# Nanobody design against an Enterococcus nucleotidyltransferase domain-containing protein

The target is a nucleotidyltransferase domain-containing protein from Enterococcus.

Target sequence: MKSDILMGIEKNLFLFSYFDNVYLFGSFLESERNFRDIDILLLYSAFSREIPTAVIEIRQALEGQFRYPIDITALSFEEEKNIGFLLRINNNYLKIK

Starting nanobody, numbered sequentially rather than by an antibody scheme: EVQLVESGGGTVQPGGSLRLSCEVSGTDLSRNMNGWDRQAPGKQRELVATIMKKGRTNYADSVKGRFAISRDKDKNTVYLEMNNLKPEDTAVYYCDVIRLGRSYLLSDYSWGQGTQVTVSS

Folding the sequences together gives this model.
Amino acid sequence: MKSDILMGIEKNLFLFSYFDNVYLFGSFLESERNFRDIDILLLYSAFSREIPTAVIEIRQALEGQFRYPIDITALSFEEEKNIGFLLRINNNYLKIK
Amino acid sequence: EVQLVESGGGTVQPGGSLRLSCEVSGTDLSRNMNGWDRQAPGKQRELVATIMKKGRTNYADSVKGRFAISRDKDKNTVYLEMNNLKPEDTAVYYCDVIRLGRSYLLSDYSWGQGTQVTVSS
């Protein structure tokens, strides 16, 4: 079940072309059996007008394939550094890209 | 619009305890990551404690074992219990929220005005 989701995300890496880093976190990694959504963090180096559309396309494609809600957070590297997002999740993530 | 109001700060002696409260409005805590940061005079703001939407907690090494973050989803309130306080804990404490969403492009990071904690030697 989880391995199928990971494989499916890896086969769809082309969707993430606007993003330098892609992380999975949250209940998908914290629970073996009782996750209800898939949390994704996307990092980009420079904002472009295509990023909002890319986020929507990623969510729609993955929700269509896996039938789980896909919760996306998209930050620049500078925003992530200022917030400490990865630190706040105790570095409990799986880096896909 | 998200609003956060911190309270419960004050002056205590070393070894004392305080409980900070943060009333959150404008969002449902069930989908949020909440936290507490602090900033001492002349220092940069630092992360103190976080709580994930499912309740997993994380703490800075300097406060681990002494501080406890919690929240009450019915009251939309986040708490920080601070025990065995030390002079180096003196700072303004900020409650924060990161809204986790389905299609968020921008960071939805908010924090309040802060509450002063002073540990006098």

All structures and binding effects described here are computed, and none has been measured.

## Around target R88 and along CDR3

The first variant, T50S/D96R, ranks worse than the starting nanobody, which remains the template. In the template, binder T50 in CDR2 rests against target R88 and hydrogen-bonds to its backbone, while binder D96 in CDR3 forms a salt bridge with the same arginine. The variant cannot be placed reliably on the target. Setting a positive charge opposite R88 is a plausible cause, but serine also lacks threonine's methyl group, and the two effects cannot be separated.

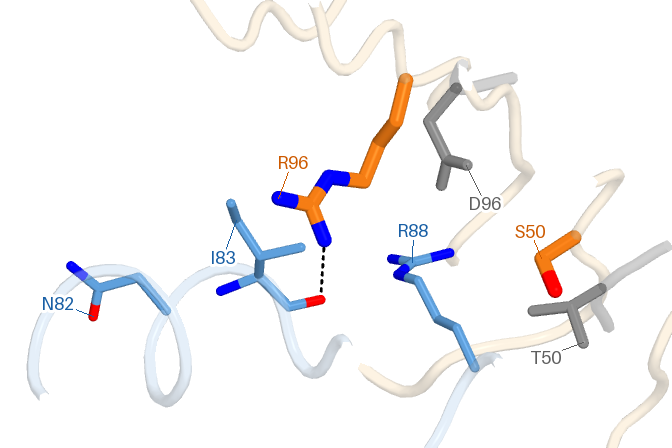
D96R and T50S near target N82, I83 and R88, with old side chains in gray, new ones in orange and target residues in blue. In every panel, a dashed line is a polar contact in that particular model; the description keeps to bonds found in a majority of the models.

With N58D/L105A, predicted affinity falls. Binder N58 in CDR2 lies against target N90, and binder L105 in CDR3 against the hydrophobic target residues F47 and I51. The model finds no convincing pose for the variant. Alanine is probably too short to fill the leucine's place, though the new charge at 58 may contribute.

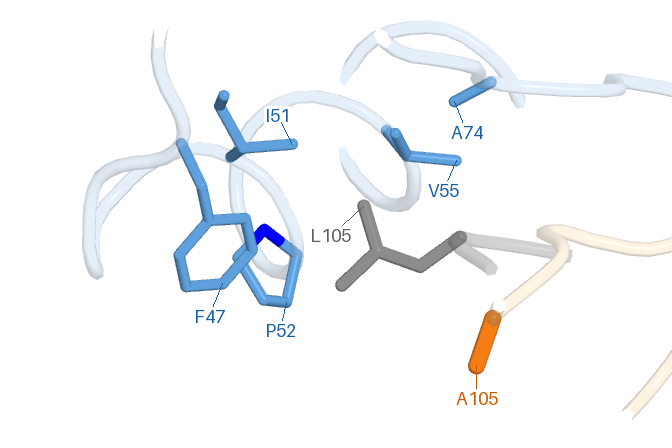
L105A, overlaid on the earlier design's pose, with target F47, I51, P52, V55 and A74.

R102K, in CDR3, ranks about the same and is not kept. Both residues make a main-chain hydrogen bond with the backbone of target I72, a bond that needs no particular side chain. Binder S103 picks up a contact with target V55, to no evident benefit.

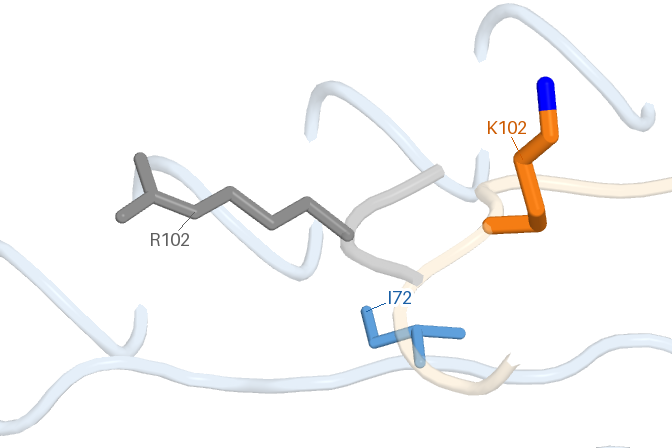
R102K beside target I72, with the old binder overlaid on the new pose.

The calculation disfavors Y109H. Binder Y109 in CDR3 leans on target I83 and R88 and also hydrogen-bonds to R88. With histidine, the binding geometry becomes uncertain. The smaller, more polar ring presumably covers I83 less well and cannot match the reach of the tyrosine hydroxyl.

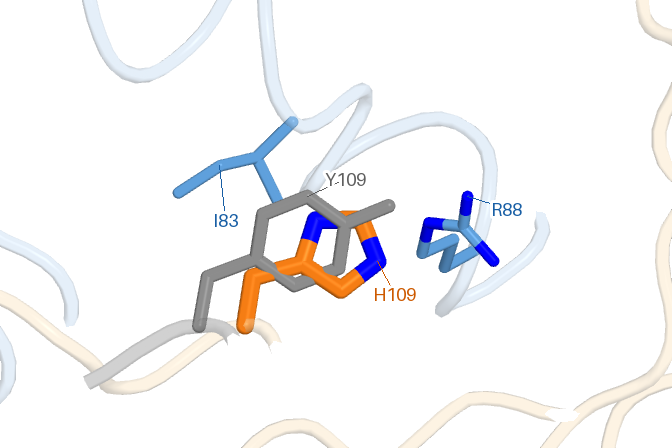
Y109H with target I83 and R88.

G35T is predicted to be damaging. Binder G35, in CDR1, has no steady contact with the target, so no lost interaction explains the result or the variant's lack of a dependable pose. A branched side chain here may crowd neighboring binder residues or the space that target R88 occupies.

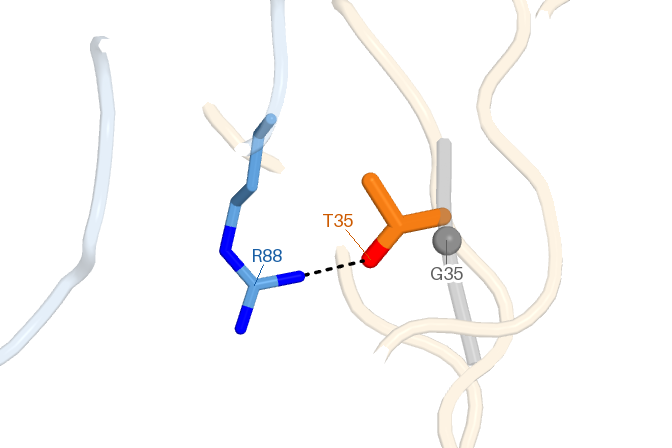
G35T near target R88.

## CDR2 and the neighboring loops

Predicted affinity is essentially unchanged by R56A. Binder R56 in CDR2 only grazes target E30, N90 and N92, and alanine keeps a faint contact with E30. Elsewhere, binder R31 loses its salt bridge with target D71, and binder K54 and L100 lose their contacts with target S27 and F25, respectively. These interactions seem to matter little in this pose. The template stays as it is.

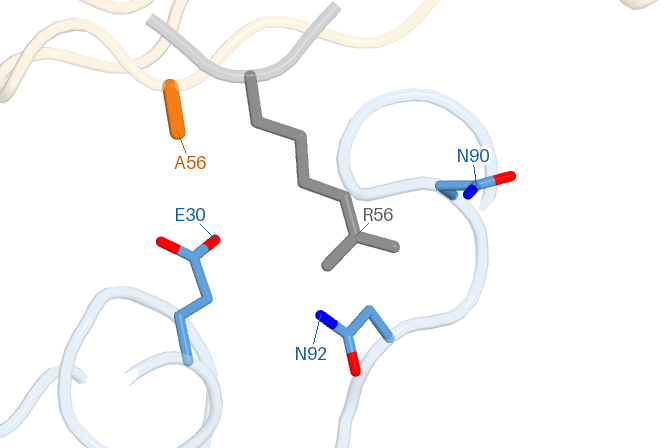
R56A with target E30, N90 and N92.

T50L/I98T is less likely to bind, by the model, and yields no trustworthy complex. Leucine at binder position 50 has no hydroxyl to offer the backbone of target R88. Threonine at 98, in CDR3, puts a smaller, polar group where isoleucine sits against target I83 and F85. Either substitution could weaken this part of the interface, and neither is tested alone.

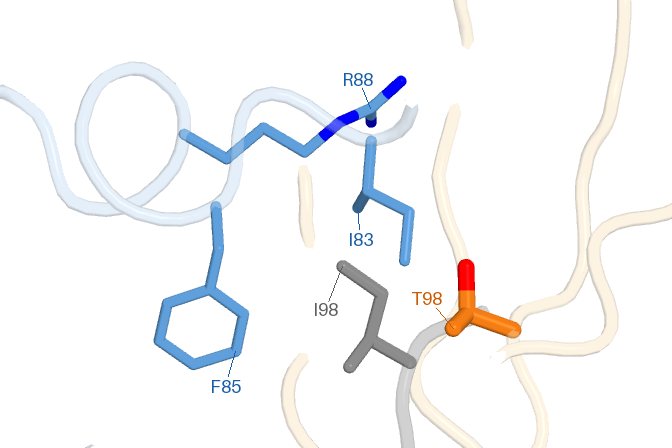
I98T with target I83, F85 and R88.

G35D/Y104R also ranks below the template, with no well-defined pose. Binder G35 has no stable target contact, and binder Y104 in CDR3 merely brushes target V55, I72 and A74. Since threonine at 35 is disfavored by itself, aspartate there might be enough to explain the result. The pair says little about arginine at 104.

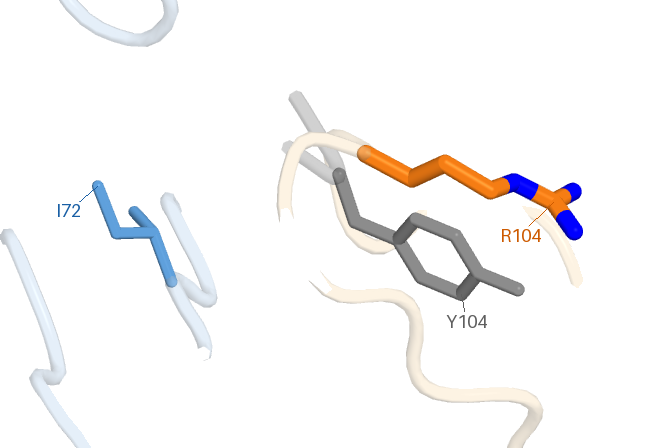
Y104R beside target I72.

For K53P, predicted affinity falls. Binder K53 in CDR2 forms salt bridges with an acidic patch made of target D37, D39 and D71, and with proline the model no longer settles on a pose. Proline removes a charge well suited to this patch and also restricts the loop's backbone. Both effects may contribute.

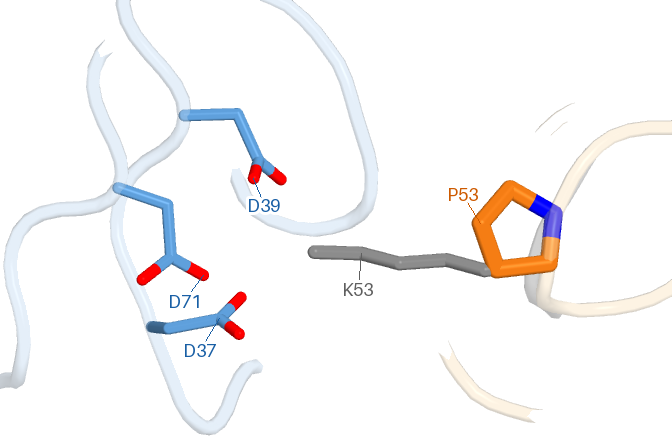
K53P facing target D37, D39 and D71.

R56Q/L106F is predicted to be tolerated, with no gain, and is not carried forward. Binder Q56 forms a hydrogen bond with target E30, which the arginine hardly reaches. In CDR3, binder L106 skims target A74, and the phenylalanine skims target E79 instead. Binder R31, K54 and L100 lose the same contacts as with R56A. A new hydrogen bond at the edge of the site does not necessarily improve a design.

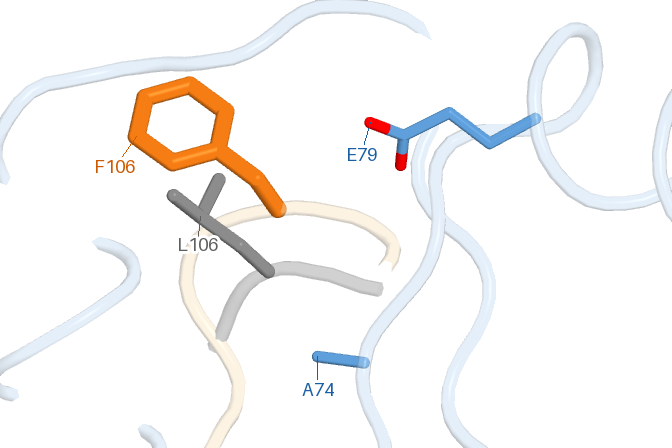
L106F with target A74 and E79.

N58G/L106Y ranks level with the template, which is retained. Glycine removes the binder side chain that meets target N90, and tyrosine replaces a leucine only loosely in touch with target A74. The variant's pose is unreliable, however, so its contacts cannot explain the tie, and the evidence that either substitution is harmless is weak.

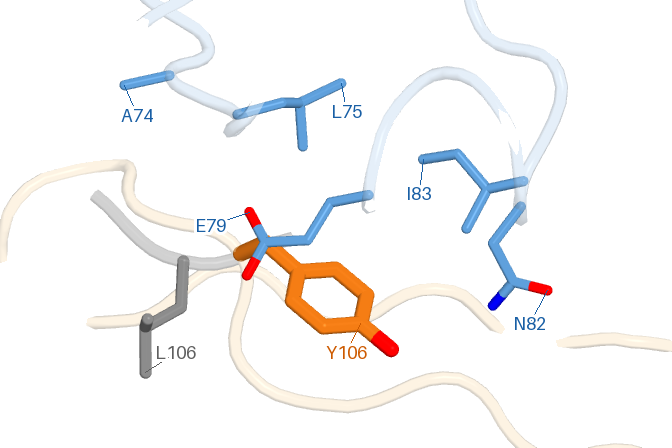
L106Y with target A74, L75, E79, N82 and I83.

## The target's I72–A74 strand and acidic patch

With Y104G, predicted affinity rises sharply, and this variant becomes the template. The binder's tyrosine makes only glancing contact with target V55, I72 and A74, whereas glycine forms a backbone-to-backbone hydrogen bond with A74. The likely explanation is that the bulky ring keeps CDR3 from pairing closely with this target strand.

The whole pose shifts as well. Binder K54 now lies against target D37 and forms salt bridges with target D37 and D39. The salt bridges from binder R31 to target D71 and from the binder's own D37 to target R88 disappear, as does the contact between binder M33 and target I89. The benefit may come from this rearrangement as much as from the new hydrogen bond.

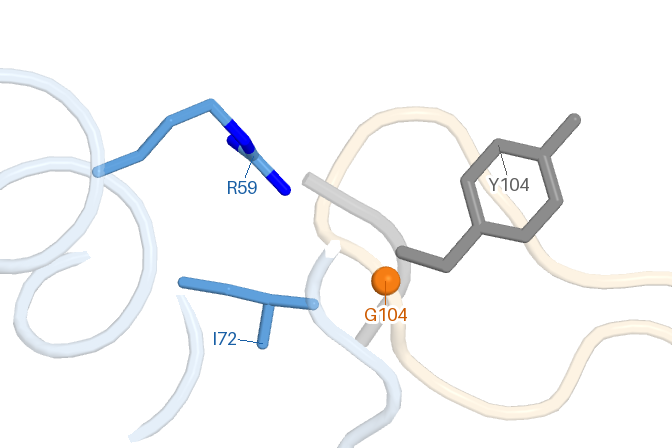
Y104G with target R59 and I72.

S103D/G104N is favored by the calculation over the glycine design and takes over as the template. Binder N104 keeps the main-chain bond to target A74, nestles against target V55 and I72, and hydrogen-bonds to target R59 and the backbone of I72. Binder S103 has a backbone hydrogen bond to R59, while D103 only brushes target P52 and V55. Asparagine appears small enough to allow the strand pairing and polar enough to add bonds of its own. The contacts point to position 104, but the pair does not isolate it.

Further away, binder M52 gains contact with target F85, and binder N58 moves its hydrogen bond from the backbone of target R88 to that of L87. Binder M33 loses touch with target R88, and binder L105 with target P52.

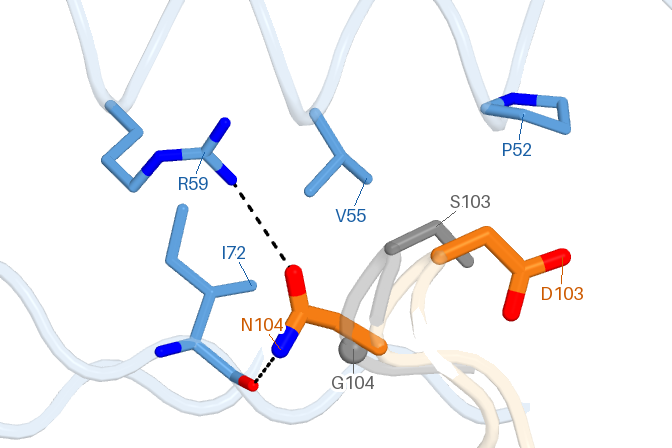
G104N and S103D with target P52, V55, R59 and I72.

K53R makes no appreciable difference to the ranking, so lysine stays. In the current template, binder K53 forms a salt bridge with target D71, and arginine does the same. Taken with the proline result, this suggests that a long, positively charged side chain suits the position, and that either kind will do.

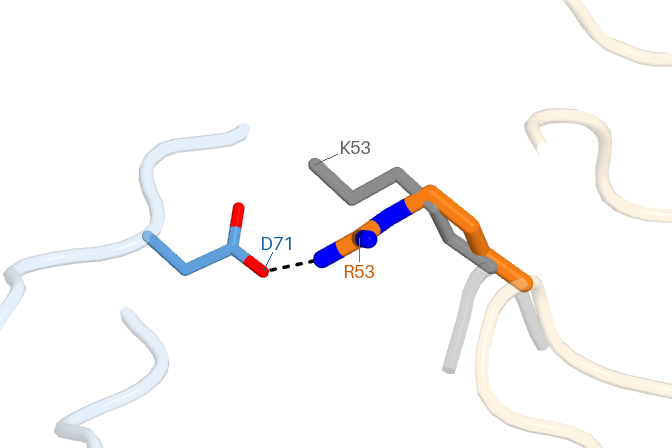
K53R with target D71.

## CDR3 side chains and the target's helices

L105N ranks far worse than the template. Binder L105 sits against target F47, I51 and A74, and the asparagine variant has no credible pose. Its amide is similar in size to the leucine side chain but would find few hydrogen-bond partners among these nonpolar side chains. The position seems to need hydrophobic bulk, which also fits the earlier result for the pair containing L105A.

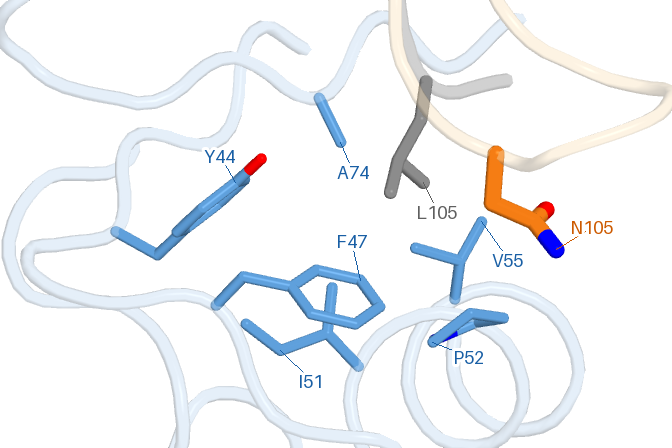
L105N, overlaid on the earlier design's pose, with target Y44, F47, I51, P52, V55 and A74.

The calculation is indifferent to R102S, and the template is unchanged. Neither arginine nor serine at this binder position holds a steady target contact in the current pose. As with R102K, the side chain appears to contribute little.

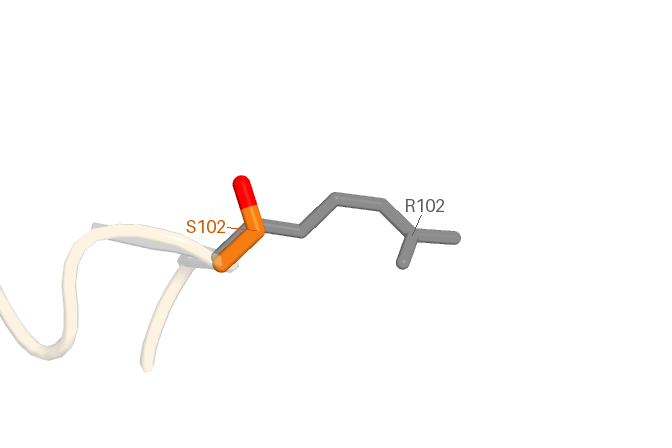
R102S, with no target residue close enough to be drawn.

I98Q/D103H is predicted to be severely damaging, and the model cannot place it with confidence. Binder I98 presses against target I83 and R88 in the template, while binder D103 has only slight contact with target P52 and V55. Losing the hydrophobic side chain at 98 is the more obvious explanation and agrees with T50L/I98T. Both variants carry a second substitution, though, so a role for H103 remains possible.

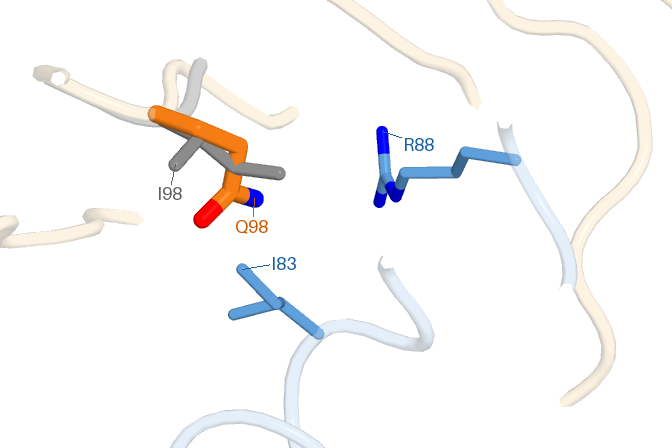
I98Q with target I83 and R88.

Predicted affinity falls steeply with L106N. Binder L106, marginal in the starting design, now lies against target E79 and I83, and replacing it leaves the pose unresolved. A short, polar side chain probably cannot cover I83 as leucine does. The aromatic replacements that ranked level earlier keep a large nonpolar surface, but they were tried before the pose shifted and may not suit this template.

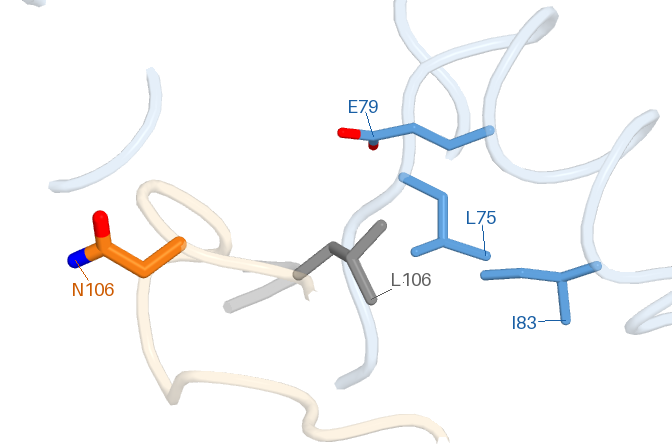
L106N, overlaid on the earlier design's pose, with target L75, E79 and I83.

By the model, L100R/L106Q is much less likely to bind. Binder L100 in CDR3 rests on target T73, and binder L106 on target E79 and I83. No reliable complex emerges once these leucines become charged and polar. Given L106N, glutamine at 106 could account for the loss, which leaves the effect of arginine at 100 unknown.

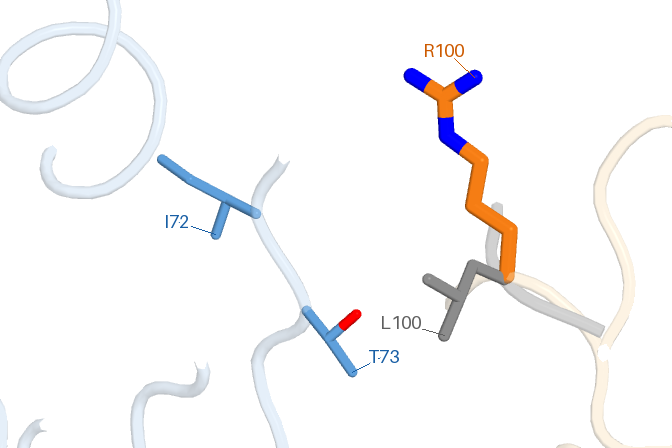
L100R, overlaid on the earlier design's pose, with target I72 and T73.

## What the target wants from a binder

The best design carries S103D/Y104N relative to the starting nanobody. It ranks far better than the start, and its interface is predicted with confidence.

Final sequence: EVQLVESGGGTVQPGGSLRLSCEVSGTDLSRNMNGWDRQAPGKQRELVATIMKKGRTNYADSVKGRFAISRDKDKNTVYLEMNNLKPEDTAVYYCDVIRLGRDNLLSDYSWGQGTQVTVSS

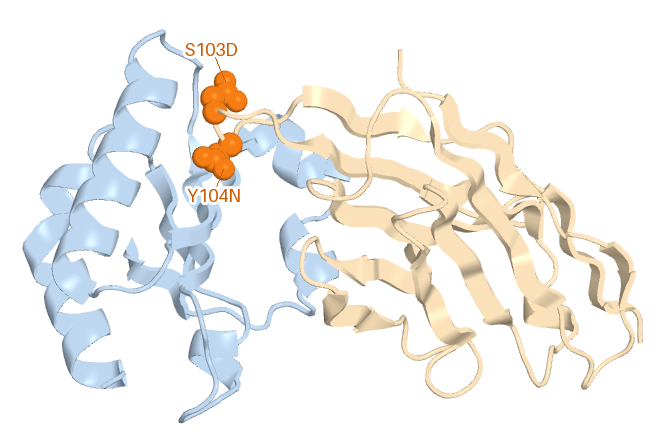
The whole final complex, with the target in pale blue, the binder in pale orange and the side chains that differ from the start as orange spheres.

The predictions favor a CDR3 that pairs its backbone with the target strand at A74. Binder position 104 does best with a small residue: glycine is far preferable to tyrosine, and asparagine, tested together with D103, ranks better still while reaching target R59 and I72. Next to it, the model favors hydrophobic side chains at binder 105, against target F47, I51 and A74, and at 106, against target E79 and I83. Binder I98, on target I83 and R88, probably belongs with them, though that evidence comes from paired substitutions.

On the polar side, the predictions favor lysine or arginine at binder 53, facing target D71, and the best design also places binder K54 against target D37, D39 and D71. Around target R88, they support keeping binder T50 and D96, each changed only in combination. Binder Y109, which lies on target I83 in the best design, is preferred to histidine on the starting template.

The substitutions to avoid, by these calculations, are polar residues in place of L105 or L106, proline at 53, threonine and perhaps other side chains at 35, and probably a positive charge at 96. Binder position 102, and position 56 in the starting pose, accept the replacements tried but show no predicted gain.